The target was Glutaredoxin 2 from Jonesia.

Target sequence: MAASDALVVLYSRSTCPLCDDARATVERVCRDVGATWTEILIDDSPSLIAAFGEYVPVVEVGGVQQGFWHIDSQRLRRAVERSQPGG

Starting nanobody, numbered sequentially along the chain: QVQLVESGGGLVQAGGSLRLSCAASGIAVRDHPMAWYRQDPGKQRALVARIKTSGSLIYDDSVKGRFTISRDNAKNTVHLQMNSLKPEDTAVYYCNALDKEEHYFYWGQGTQVTVSS

Predicted starting complex, target first:
């Protein structure tokens, strides 16, 4: 299953107090800039749990992890804009 | 101004060894979780090894017993000793630091490791 053709990936867990706010930020920023995004629950992936389990939610743009826990909307917007065709 | 500068990558025959180095400035490696990630073409960056501030170590299963992460707090460096290299270890390797107070990932520029058979 190709889970991450999207430009922005939000990594989350099923029990994750900060994930609702992060999801709202990702959705809003991606809508504003016209970027695709998806969410991956890490619960069943030992490698993702090892990498991100203590740090969810984690936001990744173009395969590069940008931030964790409290997602800064301006930093995310800048990362997304750098990864889109700019003219 | 945080900078992470990797070195030590290159071309090596299968079964060989490389030692990657990451020189940090703007942060102290003793105060941050430090890691090596790899990136294959068209894929996300994946954790290879992490050393926590406590000294606890995490390794991806595919490298256990072959790779060793270490840090030298006095020189402010992090290393990855890569032994028994296989063609499947070919990737760009990135030094990484987590800033828990600012909630940021810091990355180096990457160093290419190529393992030929």
């Amino acid at each position: 299953m190709a889970a991450s053709d999207a430009l922005v990936v939000l990594y989350s867990r099923s029990t994750c107090p900060l994930c609702d706010d992060a999801r709202a930020t990702v959705e809003r920023v991606c809508r504003d800039v016209g970027a695709t995004w998806t969410e991956i629950l890490i619960d069943d992936s030992p490698s993702l749990i090892a990498a991100f389990g203590e740090y969810v939610p984690v936001v990744e743009v173009g395969g590069v992890q940008q931030g964790f826990w409290h997602i800064d909307s301006q930093r995310l917007r800048r990362a997304v804009e750098r990864s889109q065709p700019g003219g | 101004q945080v900078q992470l500068v990797e070195s030590g990558g290159g071309l090596v025959q299968a079964g060989g060894s490389l030692r990657l180095s990451c020189a940090a400035s703007g942060i102290a490696v003793r105060d941050h979780p430090m890691a090596w990630y790899r990136q294959d073409p068209g894929k996300q960056r994946a954790l290879v090894a992490r050393i926590k501030t406590s000294g606890s170590l995490i390794y991806d299963d595919s490298v256990k017993g072959r790779f060793t992460i270490s840090r030298d707090n006095a020189k402010n460096t992090v290393h990855l000793q890569m032994n028994s290299l296989k063609p499947e270890d070919t990737a760009v390797y990135y030094c990484n630091a987590l800033d828990k107070e600012e909630h940021y990932f810091y990355w180096g520029q990457g160093t290419q490791v190529t393992v030929s058979s």

All structures here are computed models of target and binder together, and every binding outcome is a prediction drawn from them, not a measurement.

Trial 1 changed the binder's Ile58 to Val, a mutation computed to be favorable relative to the starting design. This CDR2 residue only grazed the target's Ala50, both before and after. Valine keeps the branched, hydrophobic character of isoleucine with one carbon fewer, but the contacts did not explain the gain. The Val58 design became the incumbent, the best so far and the basis for further mutations.

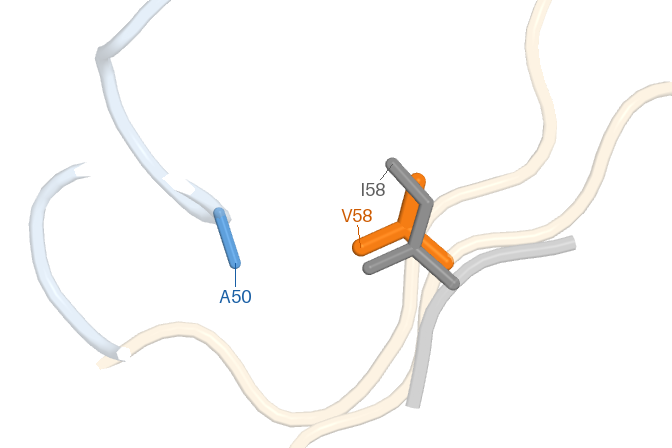
Ile58 to Val beside the target's Ala50, with the old side chain in gray, the new one in orange and target residues in blue. Here and below, any dashes link polar atoms that lie close in one sampled model; only those that persist from model to model count as bonds in the text.

Trial 2 paired the binder's Arg50 to Val with Phe105 to Trp, and the result was computed to be strongly unfavorable. Arg50, in CDR2, had hydrogen-bonded to the backbone of the target's Ala51. Phe105, in CDR3, had rested against the target's Val58 and the strand from Gln65 to Phe68, forming a backbone hydrogen bond with Gln66. The mutant could not be placed reliably on the target. A valine side chain cannot donate a hydrogen bond, and tryptophan may have been too large for its site, so either could have been responsible.

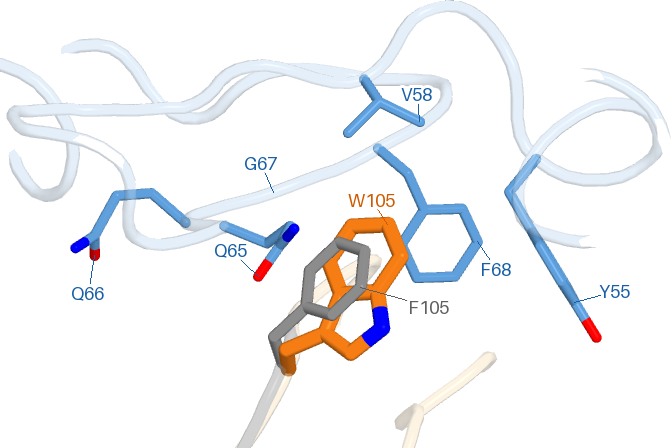
Phe105 to Trp, shown with the target's Tyr55, Val58 and Gln65 through Phe68.

In trial 3, the binder's Arg50 to Leu and Lys52 to His were together computed to be very unfavorable. Leu50 merely brushed the target's Ala51, losing the hydrogen bond. In CDR2, Lys52 had formed a salt bridge with the target's Glu54, whereas His52 hydrogen-bonded to the target's Ala50 backbone and to Tyr55. Both His52 and the binder's Pro33 now packed against that tyrosine. Farther away, the binder's Arg45 lost its backbone hydrogen bonds to the target's Gly63 and Gln65, as did Phe105 to Gln66. The new local contacts may have come at the cost of alignment along the target's strand.

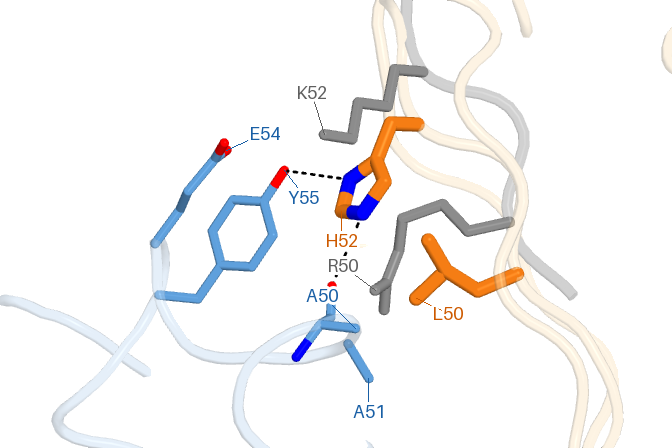
Lys52 to His and Arg50 to Leu near the target's Ala50, Ala51, Glu54 and Tyr55.

Trial 4 introduced Lys100 to Glu and His103 to Gly in the binder's CDR3, a combination computed to be favorable. Lys100 had leaned on the target's Trp69. Glu100 kept that contact, added packing against Phe68 and hydrogen-bonded to Tyr55, whose hydroxyl is a natural partner for a carboxylate. Gly103 gave up the histidine's packing against the target's Trp69 and His70 but preserved the backbone hydrogen bond with Phe68. The binder's Glu102 also lost a backbone hydrogen bond to the target's Arg75. Better anchoring at 100 or greater backbone freedom at 103 could have outweighed these losses. Both mutations entered the incumbent.

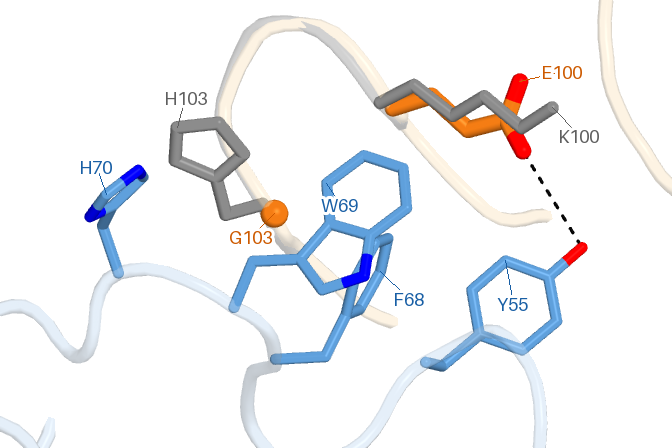
His103 to Gly and Lys100 to Glu alongside the target's Tyr55, Phe68, Trp69 and His70.

A large unfavorable effect was computed for trial 5, which combined the binder's Val58 to Ala with Gly103 to Thr. Val58 had been only in slight contact with the target's Ala50, while Gly103 had bonded backbone to backbone with the target's Phe68. No dependable complex emerged. Threonine branches close to the main chain and might have disturbed that bond, although a contribution from Ala58 could not be excluded.

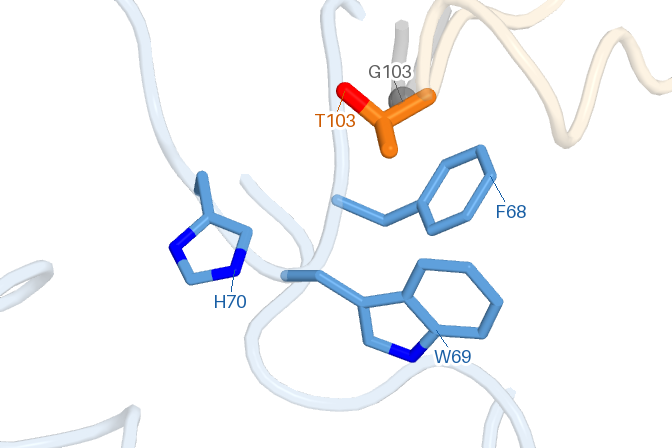
Gly103 to Thr next to the target's Phe68, Trp69 and His70.

Trial 6 changed only the binder's Arg50 to Tyr, and this was computed to be highly unfavorable. The incumbent's hydrogen bond to the backbone of the target's Ala51 gave way to a model with no trustworthy binding position. As a lone mutation, it showed that position 50 mattered in its own right. Arginine's long, flexible side chain probably reached the backbone carbonyl in a way that a rigid ring could not.

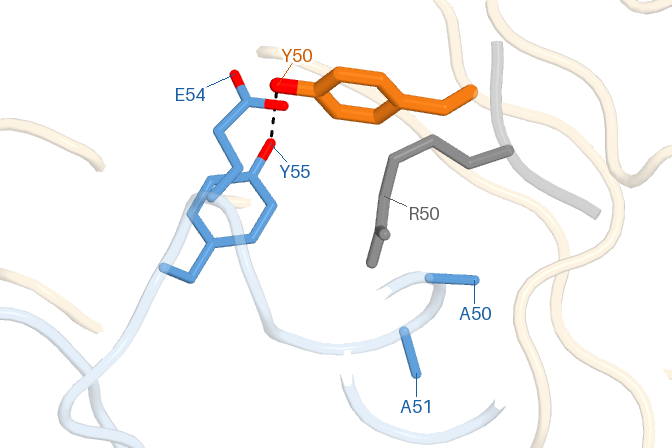
Arg50 to Tyr among the target's Ala50, Ala51, Glu54 and Tyr55.

For trial 7, the binder's Pro33 to Tyr and Lys52 to Val, the computed outcome was sharply unfavorable. Pro33, in CDR1, had just touched the target's Tyr55, and Lys52 had paired with the target's Glu54. The mutant's placement was too uncertain for contacts to be assigned. The pair both added bulk and removed a charge, and their effects could not be separated.

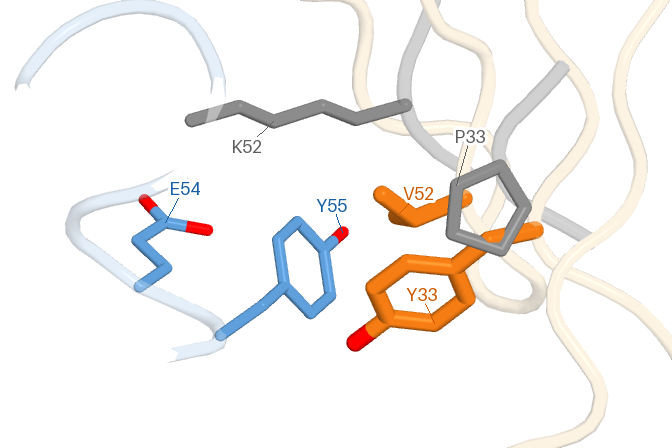
Pro33 to Tyr and Lys52 to Val facing the target's Glu54 and Tyr55.

Trial 8 made the neighboring binder mutations Tyr104 to His and Phe105 to Ile, which were computed to be strongly unfavorable. Tyr104 had lain against the target's Arg75. Phe105, whose contacts now included the target's Phe52, had nestled against Val58 and the Gln65 to Phe68 strand. The model no longer settled on a credible complex. Isoleucine may have covered that broad surface less well than a flat ring, though His104 could also have contributed.

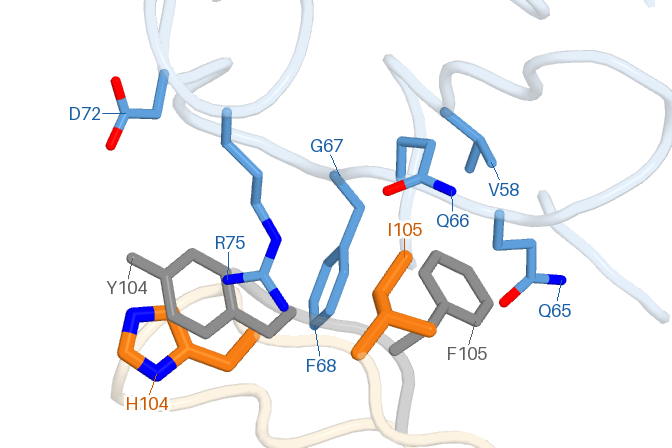
Phe105 to Ile and Tyr104 to His with the target's Val58, Gln65 through Phe68, Asp72 and Arg75.

In trial 9, the binder's Pro33 to Phe was by itself computed to be very unfavorable. Proline's light touch on the target's Tyr55 was replaced by no reliable arrangement at all. A residue that contributes little contact is not necessarily free to change. Proline is compact and restrains the backbone, and the larger ring may have crowded the interface or altered the shape of CDR1.

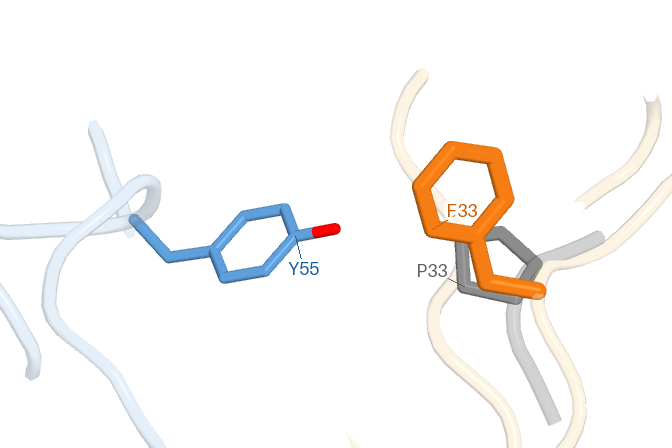
Pro33 to Phe beside the target's Tyr55.

Trial 10, the binder's Lys52 to Tyr, was computed to be unfavorable, though less severely. The salt bridge with the target's Glu54 was exchanged for packing against Tyr55, and the binder's framework residue Gln44 gained a hydrogen bond to the target's Tyr11. These additions brought no net benefit. A bulky ring may have fitted awkwardly beside the target's Tyr55, but the contacts left the cause open.

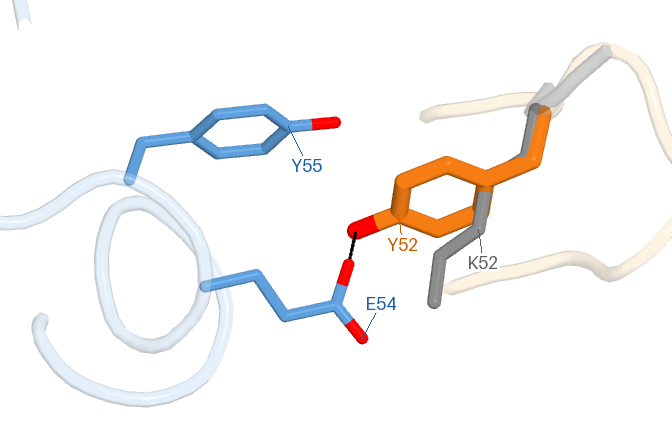
Lys52 to Tyr near the target's Glu54 and Tyr55.

Trial 11 changed the binder's Leu98 to Ile, with an effect computed to be large and unfavorable. Both versions of this CDR3 residue packed against the target's Tyr55 and Phe68. The losses appeared in the binder's framework, where Gln44 left the target's Glu60 and Arg45 lost its backbone hydrogen bonds to Gly63 and Gln65. Leucine and isoleucine differ only in where they branch, so the altered shape may have tilted the binder enough to loosen distant contacts.

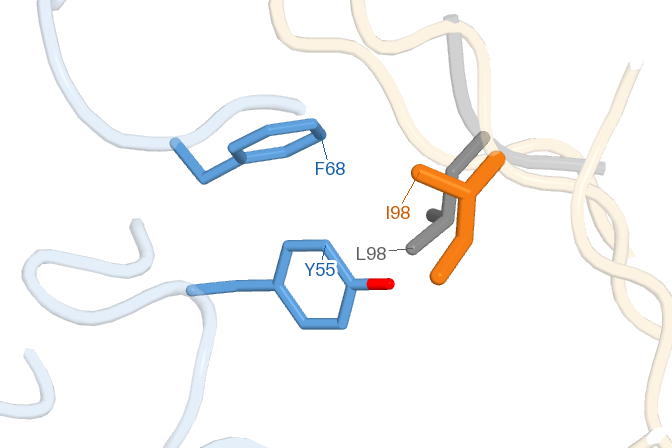
Leu98 to Ile against the target's Tyr55 and Phe68.

Trial 12 brought together the binder's Lys52 to Ala and Tyr104 to Leu, and the pair was computed to be favorable. Ala52 gave up the salt bridge with the target's Glu54 and made no lasting contact in its place. Leu104 packed against the target's Arg75 as tyrosine had, plausibly using the nonpolar stretch of the arginine side chain. The salt bridge was thus dispensable in this setting, as exposed ion pairs often are. The contacts did not reveal which mutation helped, and both were carried into the new incumbent.

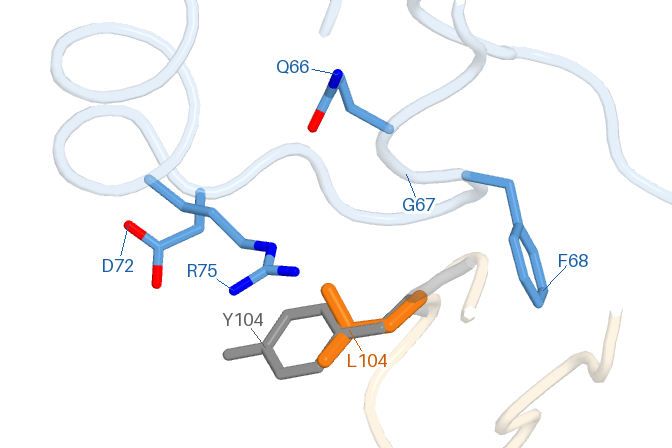
Tyr104 to Leu with the target's Gln66, Gly67, Phe68, Asp72 and Arg75.

In trial 13, the binder's Pro33 to Arg was computed to be highly unfavorable. Where proline had skimmed the target's Tyr55, arginine packed against it and hydrogen-bonded to the backbone of the target's Ala51. However, the binder's Arg50 lost its own bond to that backbone. The newcomer appeared to displace an existing partner while bringing like charges close together. As with phenylalanine, a larger residue seemed ill suited to position 33.

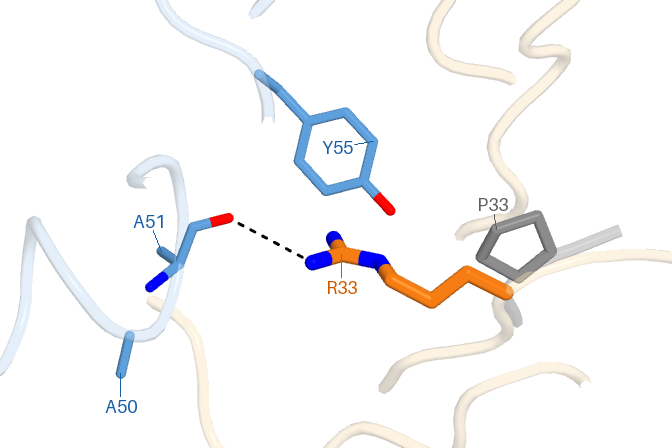
Pro33 to Arg near the target's Ala50, Ala51 and Tyr55.

Trial 14 combined the binder's Leu98 to Val and Phe105 to Asn, a change computed to be strongly unfavorable. Leu98 had contacted the target's Tyr55 and Phe68, while Phe105 had covered the adjoining patch around Phe52, Val58 and the strand. No convincing complex was obtained. Both replacements were smaller and asparagine is polar, so the pair probably removed much of the hydrophobic packing.

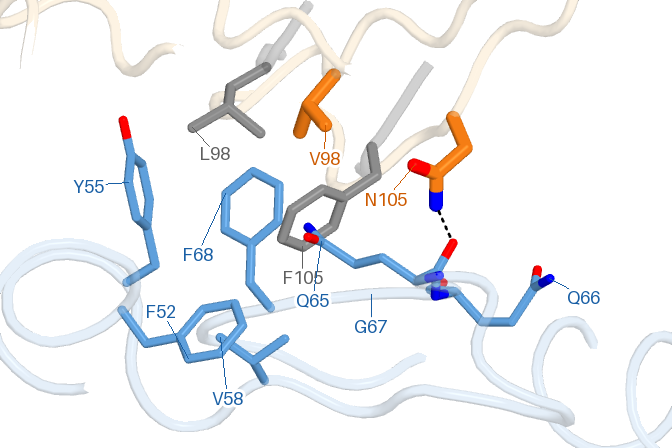
Phe105 to Asn and Leu98 to Val with the target's Phe52, Tyr55, Val58 and Gln65 through Phe68.

The binder's Pro33 to Ile and Arg50 to Ser, tested in trial 15, were computed to be markedly unfavorable. Pro33 had sat at the edge of the target's Tyr55, and Arg50 had bonded to the backbone of the target's Ala51. The mutant had no well-defined position on the target. Serine can donate a hydrogen bond but was probably too short to make this one, and isoleucine again enlarged position 33.

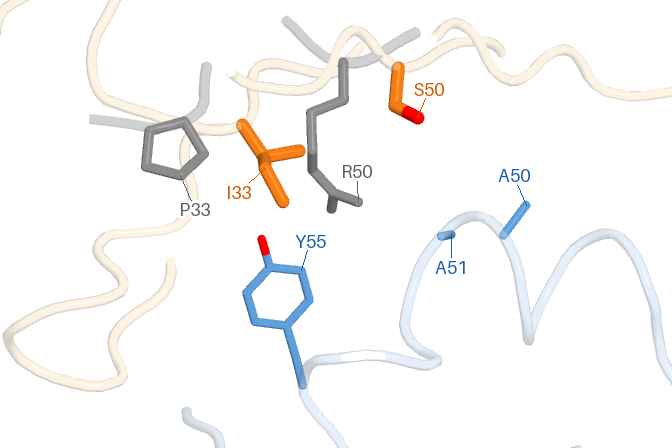
Arg50 to Ser and Pro33 to Ile beside the target's Ala50, Ala51 and Tyr55.

Trial 16 restored two starting residues of the binder, through Glu100 to Lys and Leu104 to Tyr, and was computed to be very unfavorable. Lys100 retained only the packing against the target's Trp69, losing the hydrogen bond to Tyr55 and the packing against Tyr55 and Phe68. Tyr104 still lay against the target's Arg75, while the binder's Phe105 lost touch with the target's Phe52. The visible losses pointed toward position 100, but the double mutation could not establish that.

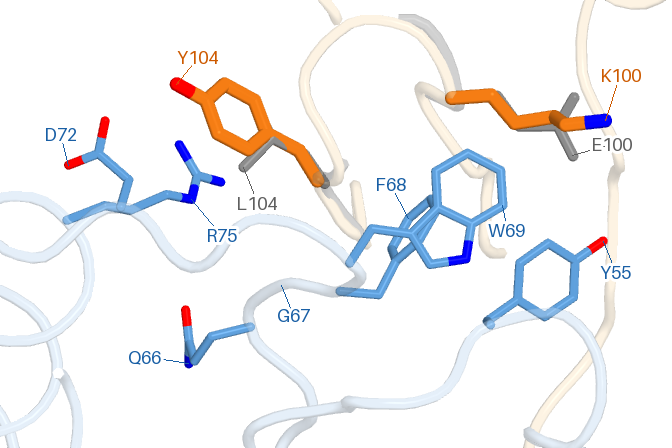
Glu100 to Lys and Leu104 to Tyr with the target's Tyr55, Phe68, Trp69 and Arg75.

Trial 17 changed the binder's Gly103 to Ile and Phe105 to Met, for another strongly unfavorable computed outcome. The original residues had made backbone hydrogen bonds with the target's Phe68 and Gln66, respectively, and the mutant yielded no reliable model of the complex. Isoleucine, like threonine earlier, put a branch beside the main chain at 103. Methionine, although hydrophobic, lacked the rigid face that phenylalanine had presented to the target.

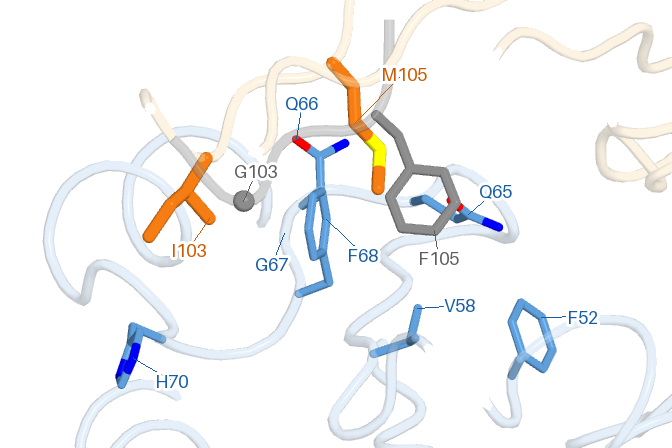
Phe105 to Met and Gly103 to Ile with the target's Phe52, Val58, Gln65 through Phe68 and His70.

In trial 18, the binder's Leu104 to Ile and Phe105 to Leu were computed to be sharply unfavorable. Leu104 had rested on the target's Arg75 and Phe105 on the patch around the target's Phe52 and Val58, but the mutant's binding position remained unresolved. Both replacements were hydrophobic, which suggested that shape mattered at one or both positions.

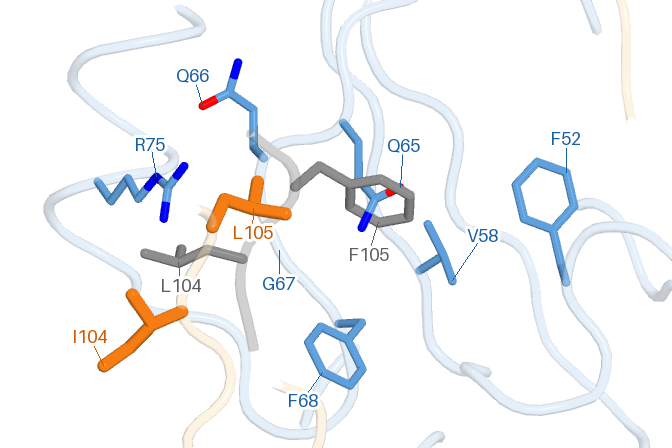
Phe105 to Leu and Leu104 to Ile with the target's Phe52, Val58, Gln65 through Phe68 and Arg75.

Trial 19 paired the binder's Val58 to Phe with Phe105 to Asn, and the computed effect was heavily unfavorable. Val58 had made only glancing contact with the target's Ala50, whereas Phe105 had packed extensively along the target's strand. Again no credible complex formed in the model. Asn105 had now given this outcome with two different partner mutations, making it the likelier cause, although it was never tested alone.

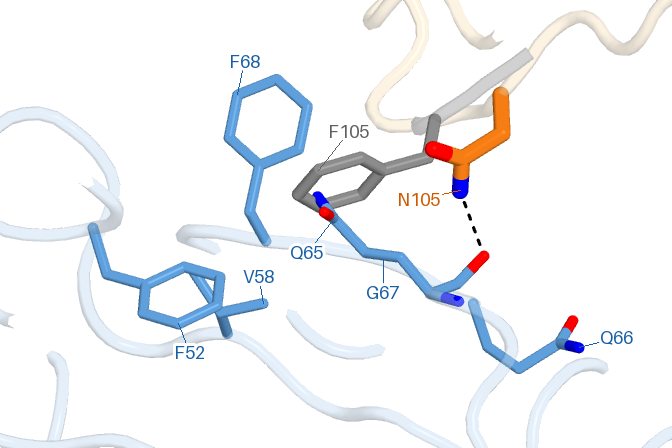
Phe105 to Asn with the target's Phe52, Val58 and Gln65 through Phe68.

The best design overall was the incumbent from trial 12, carrying Lys52 to Ala, Ile58 to Val, Lys100 to Glu, His103 to Gly and Tyr104 to Leu. It was computed to be far more favorable than the starting design, and its interface was modeled with confidence.

Final sequence: QVQLVESGGGLVQAGGSLRLSCAASGIAVRDHPMAWYRQDPGKQRALVARIATSGSLVYDDSVKGRFTISRDNAKNTVHLQMNSLKPEDTAVYYCNALDEEEGLFYWGQGTQVTVSS

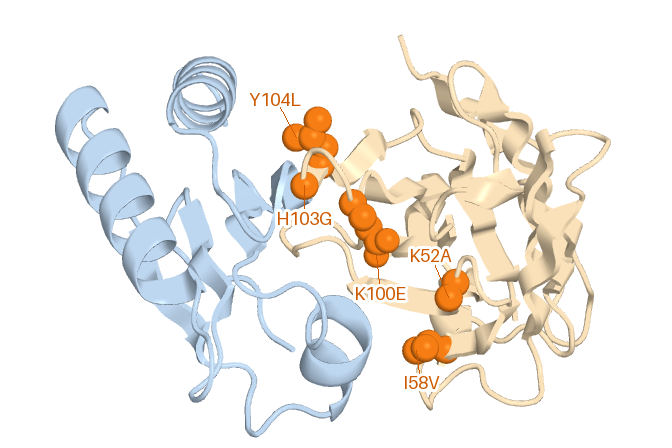
The whole final complex, with the target in pale blue, the binder in pale orange and the side chains that differ from the start as orange spheres.

Taken together, the predictions favored a binder that followed the target's Gly63 to Phe68 stretch through hydrogen bonds to its backbone, supplied by Arg45 and Trp107 in the framework and Gly103 and Phe105 in CDR3. They favored Phe105 over the patch around the target's Phe52 and Val58, and leucine specifically at 98, against the target's Tyr55 and Phe68. Beside the target's Ala51, they favored the binder's Leu47 for packing and the long hydrogen-bond donor Arg50. The preferred designs also had a carboxylate at 100 for the target's Tyr55, leucine at 104 against the target's Arg75 and a small residue at 52, although these arrived in paired mutations. Valine was preferred to isoleucine at 58.

The predictions argued against enlarging the binder's Pro33, replacing Arg50, placing a ring at 52 or moving the branch at 98. Every design with a branched residue at 103 or without Phe105 also fared much worse, though always with a second mutation present. Added contacts were no guarantee of better predicted binding, especially when existing hydrogen bonds to the target's backbone were lost along the way.